# Swapping side chains on a minibinder for a restriction endonuclease

The target is a restriction endonuclease from Betaproteobacteria, or possibly one domain of it.

Target sequence: MAMPNSSEKYDLEIEALNQFADALAGLWGEQRFAFRELRSPPEPDALCTLDGRPLHVEVGHFYGTQSDAKQLLGRQGKSAATAHEMHQSAQVPLDVRLLTPLNRLLADKATKSYHAPRVWLLVRSVFPLWGLADFRAHRADIAVPAKHPFEQIWLLCGPRSAAGLLRLA

Starting binder: MEELSEELVEDLQKLYELYKKYMKKVFNGKFDDDALDEFEDFAEKFFKKYPNAKNIFENVIAQ

Structure prediction before any mutation:
Amino acid sequence: MAMPNSSEKYDLEIEALNQFADALAGLWGEQRFAFRELRSPPEPDALCTLDGRPLHVEVGHFYGTQSDAKQLLGRQGKSAATAHEMHQSAQVPLDVRLLTPLNRLLADKATKSYHAPRVWLLVRSVFPLWGLADFRAHRADIAVPAKHPFEQIWLLCGPRSAAGLLRLA
Amino acid sequence: MEELSEELVEDLQKLYELYKKYMKKVFNGKFDDDALDEFEDFAEKFFKKYPNAKNIFENVIAQ
Repeated sequence: MAMPNSSEKYDLEIEALNQFADALAGLWGEQRFAFRELRSPPEPDALCTLDGRPLHVEVGHFYGTQSDAKQLLGRQGKSAATAHEMHQSAQVPLDVRLLTPLNRLLADKATKSYHAPRVWLLVRSVFPLWGLADFRAHRADIAVPAKHPFEQIWLLCGPRSAAGLLRLA
Repeated sequence: MEELSEELVEDLQKLYELYKKYMKKVFNGKFDDDALDEFEDFAEKFFKKYPNAKNIFENVIAQ
């Protein structure tokens, strides 16, 4: 299975920014943030506004333990996991397996330079088994690098605005 | 020796197929509300019916 083309990636990023706008509106009780348009490298993914002023947002998606589509899609040639295979797989705690790729995503984003004066990072989780309570319970193990280019870092704790937000930095 | 019922195995397989259906969409850059709803609805019922299976399923998909 091939990686998503540019058009398909942009659809997911637009959805993430719209869900983020709705989540922020719910949090603040008013609409202060709006997605405006996608941008291209070397700029962050999106041009937005906050209180009518420009704000760029870099978007990262957290897929759970699969940060590479090939890993999940490569398992397509196998039958659905059997109950026996599920018993044999239970060796590494789920939180360790989820937090490692989340922390790698944060570290990767933190090392980049963005050509914009104000940049937020939005990490949107599309992993369907964790929500706000799960991420909050593991907050101490979410490793935000001390040095990063972002004014703020937000985690949307699920695919939709109702999942809730966690401010990471 | 734990023996898994035929019903549990069938429900696990369905849960896993619904998970894959949703996750394939997001890896292909698509957000499918219906696929997510279908997974979440079945998962809620499944983990209520089989509370001991939750850790096993989560560990398999987390690899």

All structures here are computed rather than measured, so read every effect on binding as a prediction.

## L36S, E40K and E58D

Problem: Binder L36 rests on target P159 and R160, E40 pairs with that arginine, and E58 touches target L94 and L129. Would L36S, E40K and E58D change binding?

Solution: Yes, predicted binding is far weaker. No reliable pose emerges, so contacts cannot explain why. The starting design remains the parent, which is replaced only when a variant beats it.

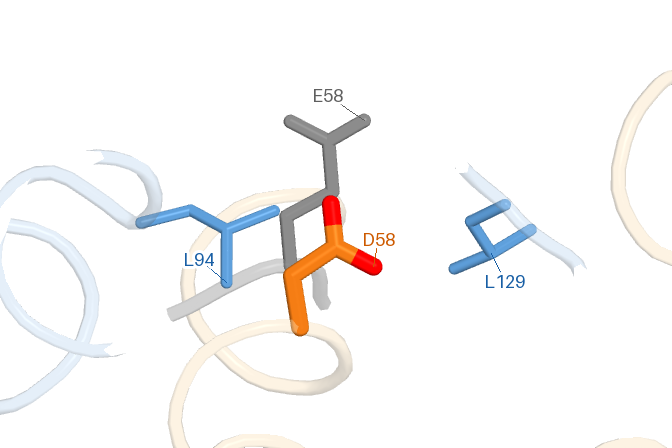
E58D beside target L94 and L129, with the old side chain gray, the new one orange and target residues blue. Here and below, any dashes link polar atoms that lie close in one sampled model; the text counts only contacts that most of the models share.

## M1N, F27Y and I61V

Problem: Binder M1 has no steady partner, F27 lies against target Y63, Q66, A69 and L72, and I61 meets target F127 and L129. Do M1N, F27Y and I61V improve recognition?

Solution: Yes, predicted recognition improves, making this the parent. Y27 keeps most of the ring's contacts, V61 keeps target F127, and binder G29 gains a backbone hydrogen bond to target L12. Better seating may explain the gain, though no swap is isolated.

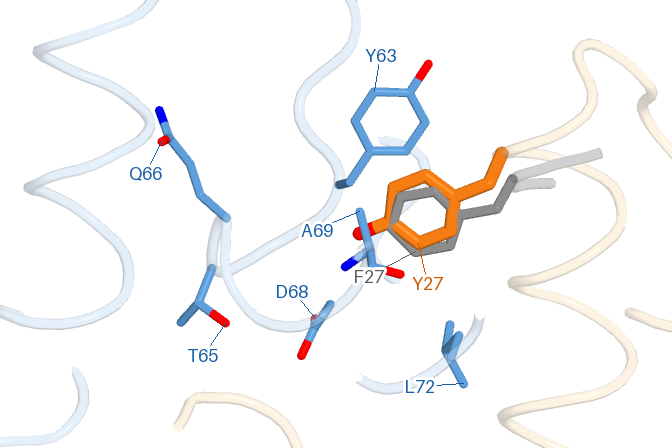
F27Y among target Y63, Q66, A69 and L72.

## K30I, L36Q and F47G

Problem: Binder K30 grazes target L12, L36 covers target P159 and R160, and F47 meets target L129. True or false: K30I, L36Q and F47G would cost binding.

Solution: True, the predicted loss is large. I30 and Q36 only skim the target, G47 loses contact, and binder E40 loses its salt bridge. Stripping hydrophobic side chains from helix 2 probably loosens it.

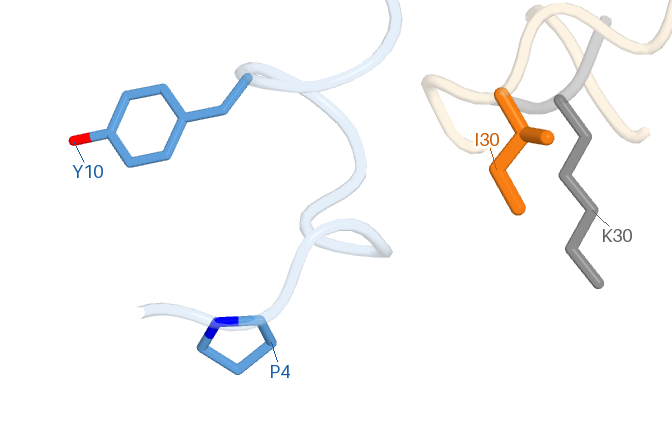
K30I near target P4 and Y10.

## Y22F, M23F and Y27I

Problem: Binder Y22 hydrogen-bonds to the backbone of target V126, while M23 and Y27 share target Y63 and L72. Would Y22F, M23F and Y27I alter binding?

Solution: Yes, modeled binding is much weaker. F22 lacks the bonding hydroxyl, and I27 leaves target Y63 for L73, although F23 retains its partners. Helix 1 may have lost important anchors.

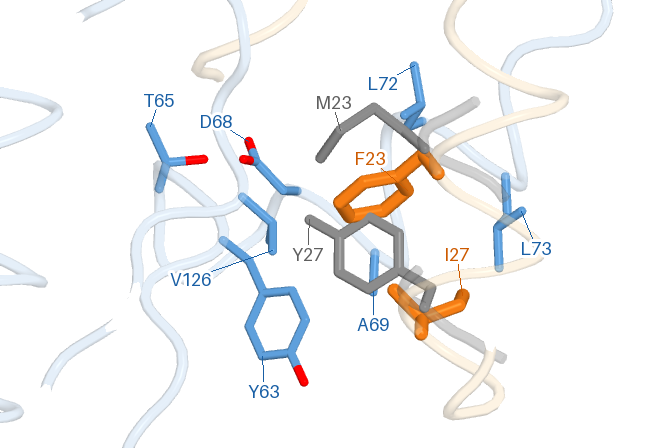
Y27I and M23F around target Y63, L72 and L73.

## V9A, K30N and E58D

Problem: Binder V9 has no steady partner, K30 brushes target L12, and E58 spans target L94 and L129. Do V9A, K30N and E58D confer better recognition?

Solution: No, predicted recognition worsens. A9 and N30 make no lasting contact, and D58 keeps only target L94. Aspartate may be too short to span both leucines.

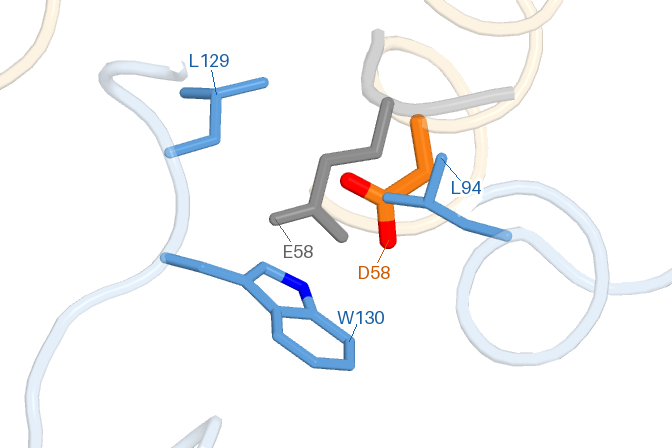
E58D beside target L94, L129 and W130.

## E17Y, E58F and N59D

Problem: Binder E17 lacks steady contact, E58 touches target L94 and L129, and N59 hydrogen-bonds to target R97. True or false: E17Y, E58F and N59D would weaken binding.

Solution: True, computed binding falls. Y17 stays unengaged, F58 keeps both leucines, and D59 gains a salt bridge to target R97. These contacts leave the loss unexplained.

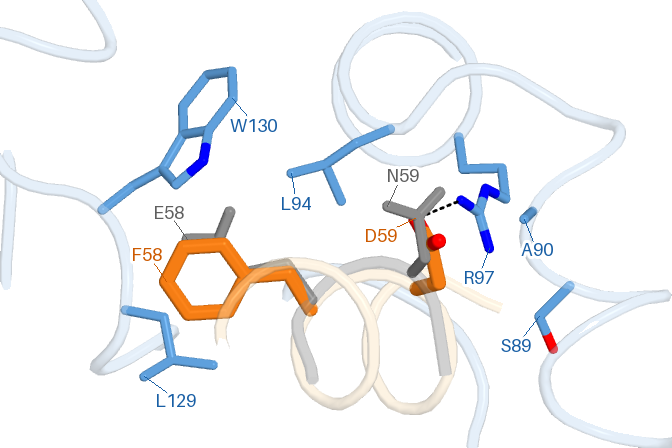
N59D and E58F near target L94, R97 and L129.

## M23G, V26A and I56F

Problem: Binder M23 and V26 both touch target Y63, while I56 rests on target M86. Would M23G, V26A and I56F make a difference to binding?

Solution: Yes, predicted binding drops sharply, with no trustworthy pose to inspect. Glycine and alanine offer less packing surface, and glycine may also destabilize helix 1.

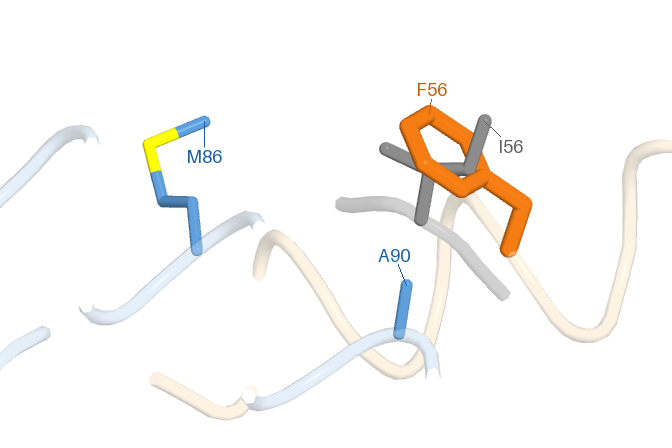
I56F beside target M86 and A90.

## Y19L, F31Q and A62Y

Problem: Binder Y19 contacts target D68, F127 and P128, F31 meets target E15 and P159, and A62 touches target L98. Do Y19L, F31Q and A62Y improve recognition?

Solution: No, modeled recognition is far worse. L19 loses target D68 and F127, Q31 trades target P159 for a hydrogen bond to R124, and Y62 has no steady partner. Lost hydrophobic packing is a plausible cause.

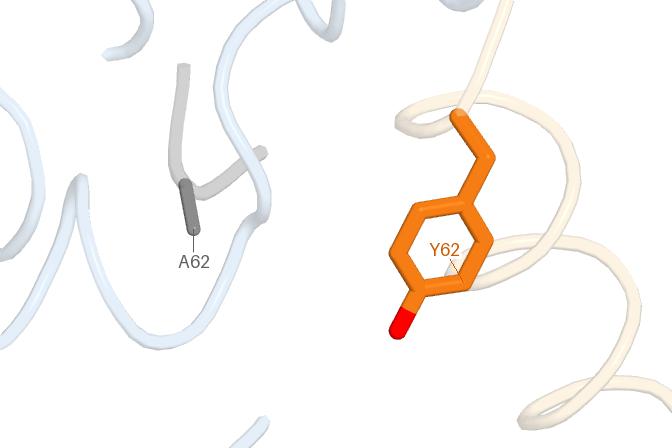
A62Y, with the old binder laid onto the new pose and no target residue near enough to draw.

## Y22F, Y27N and K54R

Problem: Binder Y22 bonds to target V126, Y27 lies on target Y63, A69 and L72, and K54 grazes target L129. True or false: Y22F, Y27N and K54R would sacrifice binding.

Solution: True, predicted binding declines. F22 shifts to target P159, and N27 scarcely reaches target Y63. R54 gains a hydrogen bond to the backbone of target L129, apparently too little to replace both tyrosines.

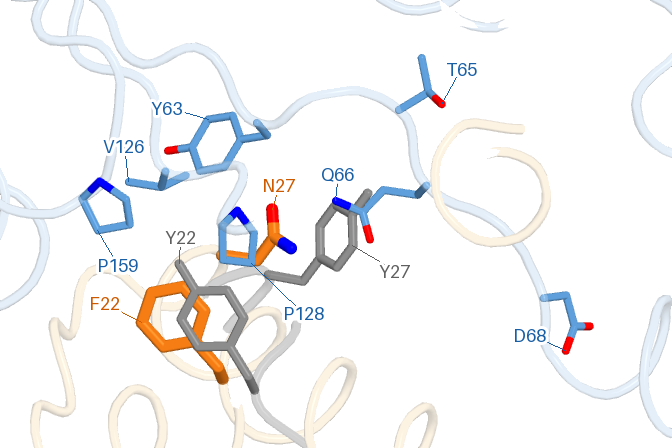
Y27N and Y22F near target Y63, V126 and P159.

## V26A, F57A and E58G

Problem: Binder V26 sits against target Y63 and V126, while F57 and E58 share target L129. Would V26A, F57A and E58G change binding?

Solution: Yes, it is expected to weaken. The pose shifts, and all three smaller residues merely brush the target, suggesting they no longer fill the interface.

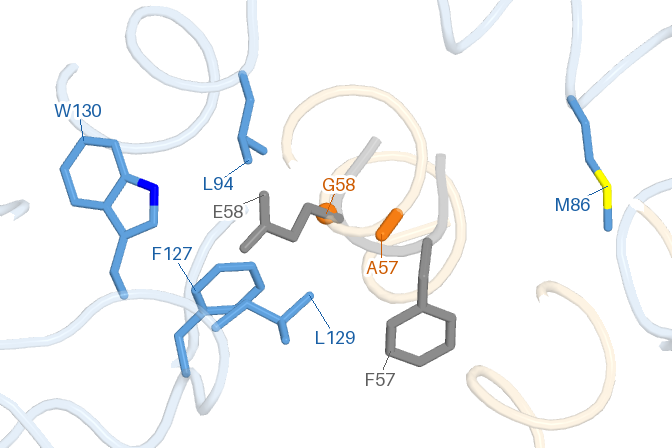
E58G and F57A near target L94, F127 and L129.

## V26A, F39H and A62T

Problem: Binder V26 touches target Y63 and V126, F39 covers target P128 and L129, and A62 meets target L98. Do V26A, F39H and A62T enhance recognition?

Solution: No, predicted recognition worsens. T62 adds contacts, including a hydrogen bond to target R97, but A26 makes only glancing contact and H39 loses target L129. The lost packing seems to matter more.

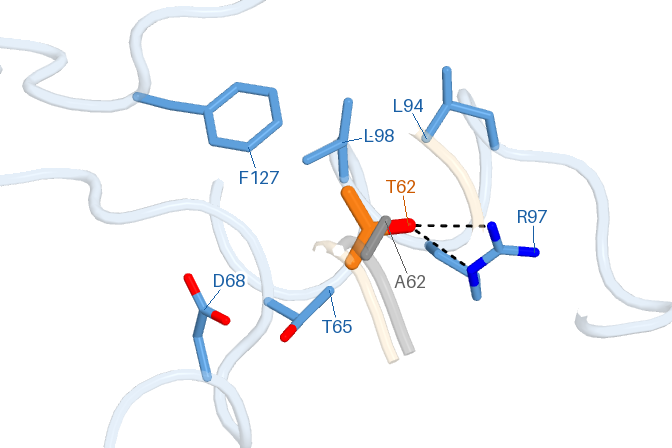
A62T among target T65, L94, R97 and L98.

## E2S, K30E and D37S

Problem: Binder E2 and K30 graze target H87 and L12 respectively, and D37 forms a salt bridge with target R160. True or false: E2S, K30E and D37S would cost binding.

Solution: False; predicted binding is retained, and the parent stays. S2 loses contact, E30 still grazes, and S37 hydrogen-bonds to target R160, perhaps standing in for the salt bridge.

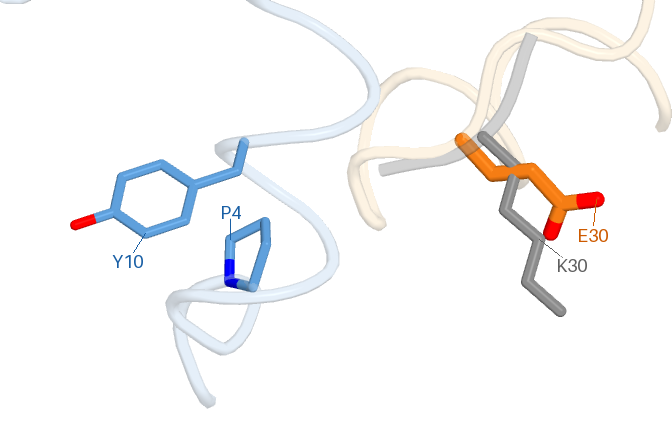
K30E near target P4 and Y10.

## K30R, F31Y and E40F

Problem: Binder K30 brushes target L12, F31 meets target E15 and P159, and E40 pairs with target R160. Would K30R, F31Y and E40F alter binding?

Solution: No, modeled binding is essentially unchanged. R30 remains peripheral, Y31 hydrogen-bonds to target R160, and F40 reaches target P128. These gains may offset the missing salt bridge.

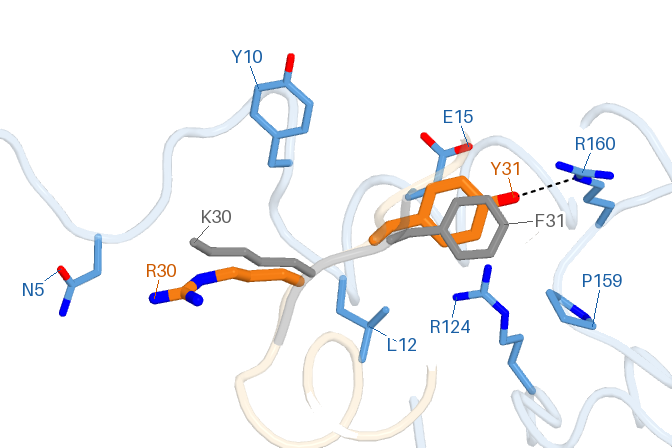
F31Y and K30R around target L12, E15, R124 and R160.

## V9I, Y19F and E58V

Problem: Binder V9 lacks steady contact, Y19 hydrogen-bonds to target D68 and touches F127 and P128, and E58 meets target L94 and L129. Do V9I, Y19F and E58V improve recognition?

Solution: Yes, predicted recognition improves, and this becomes the parent. In a shifted pose, I9 reaches target A80 and A83, F19 exchanges its hydrogen bond for target T65 and L72, and V58 adds target L98 and F127. Nonpolar side chains probably suit these largely hydrophobic patches, though the credit cannot be divided.

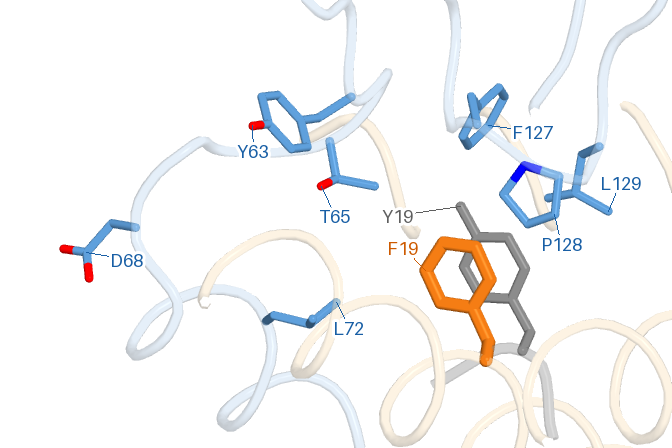
Y19F among target T65, D68, L72, F127 and P128.

## Y22I, V26I and N52L

Problem: Binder Y22 bonds to target V126, V26 touches target Y63 and V126, and N52 bonds to the target backbone at M86 and S89. True or false: Y22I, V26I and N52L would weaken binding.

Solution: True, predicted binding falls steeply. I22 keeps only target P128, I26 trades target Y63 for P159, and L52 disengages. Aliphatic side chains cannot replace those hydrogen bonds, which likely contributes.

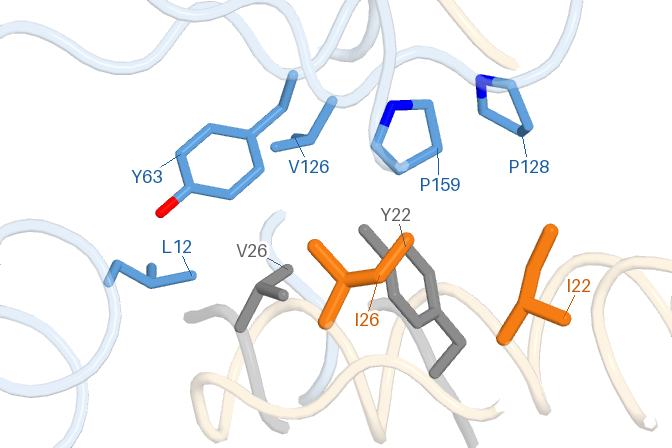
V26I and Y22I near target Y63, V126, P128 and P159.

## Y22H, K24H and F39Y

Problem: Binder Y22 bonds to target V126, K24 skims target L72, and F39 covers target P128 and L129. Would Y22H, K24H and F39Y change binding?

Solution: Yes, computed binding is weaker. H22 preserves the hydrogen bond and H24 skims target L73, but Y39 loses target L129. The binder's tail also loses bonds to target Q66 and R75; either loss could matter.

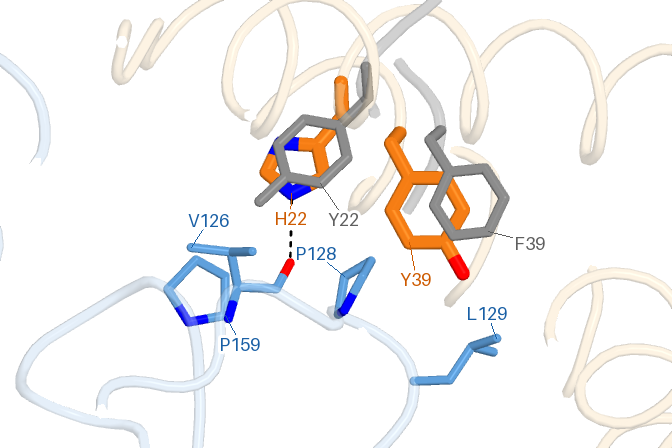
Y22H and F39Y beside target V126, P128 and L129.

## M23A, N28S and A53L

Problem: Binder M23 rests on target Y63 and T65, N28 grazes target E8, and A53 meets target M86. Do M23A, N28S and A53L confer better recognition?

Solution: No, predicted recognition is much worse. All three replacements touch only lightly, and binder L8 loses target A83 and M86. Alanine may leave a gap while leucine crowds its surroundings.

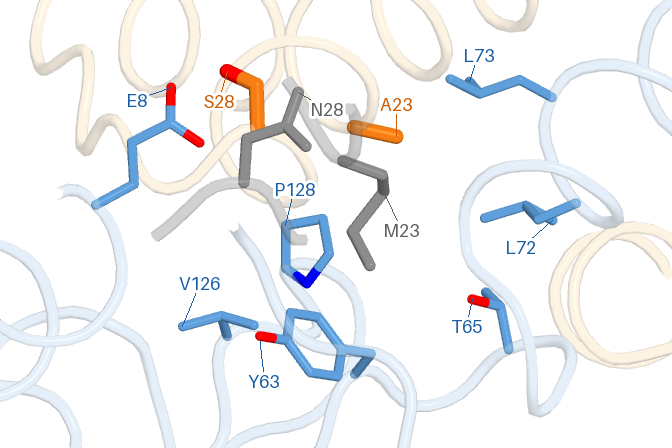
M23A and N28S near target E8, Y63, T65 and L73.

## L8Q, F31I and D33Y

Problem: Binder L8 touches target A83 and M86, F31 meets target E15 and P159, and D33 pairs with target R160. True or false: L8Q, F31I and D33Y would cost binding.

Solution: False; modeled binding holds about level, and the parent stays. Q8 hydrogen-bonds to target H87, I31 rests on target L12 and V126, and Y33 bonds to target E15 and R124. These seem to compensate for a looser hold on target R160.

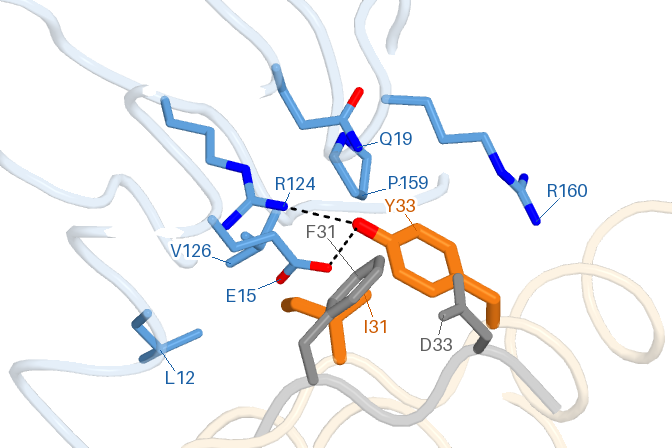
F31I and D33Y among target L12, E15, R124 and R160.

## Y16H, F39Y and N52H

Problem: Binder Y16 lies against target R75, F39 covers target P128 and L129, and N52 bonds to target M86 and S89. Would Y16H, F39Y and N52H alter binding?

Solution: Yes, it is predicted to weaken. H16 only grazes target A80, Y39 again loses target L129, and H52 has no steady partner. Any of these losses could be responsible.

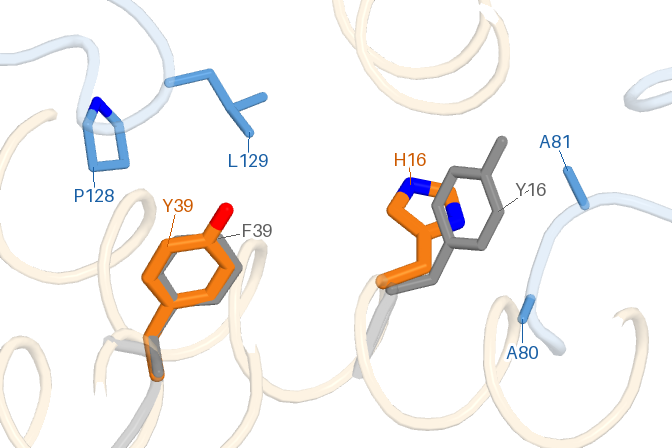
Y16H and F39Y near target A80, P128 and L129, with the old binder laid onto the new pose.

## What the predictions favor

The best design overall carries M1N, V9I, Y19F, F27Y, E58V and I61V.

Final binder: NEELSEELIEDLQKLYELFKKYMKKVYNGKFDDDALDEFEDFAEKFFKKYPNAKNIFVNVVAQ

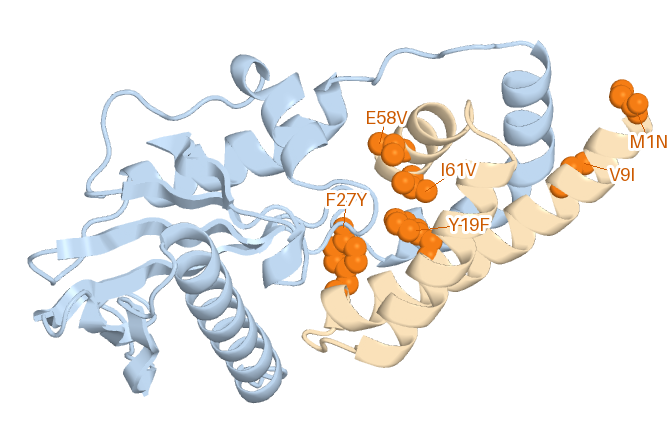
The final complex, with the target pale blue, the binder pale orange and side chains that differ from the start as orange spheres.

The predictions favor hydrophobic coverage of target Y63, L94 and V126 through L129. On the binder, that means phenylalanines at 19 and 39, methionine at 23, and valines at 26 and 58, with isoleucine at 9 reaching target A80 and A83. They also favor binder Y22, Y27 and N52, whose side chains hydrogen-bond to the target backbone.

Individual salt bridges from binder positions 33, 37 and 40 to target R160 appear replaceable when other contacts form, and binder position 31 accepts tyrosine or isoleucine.

Variants fare worse in the models when they shrink binder M23, V26, F47 or F57, make L36 or F39 more polar, or replace Y22, Y27 or N52. Because the swaps always come in groups, each preference remains an inference.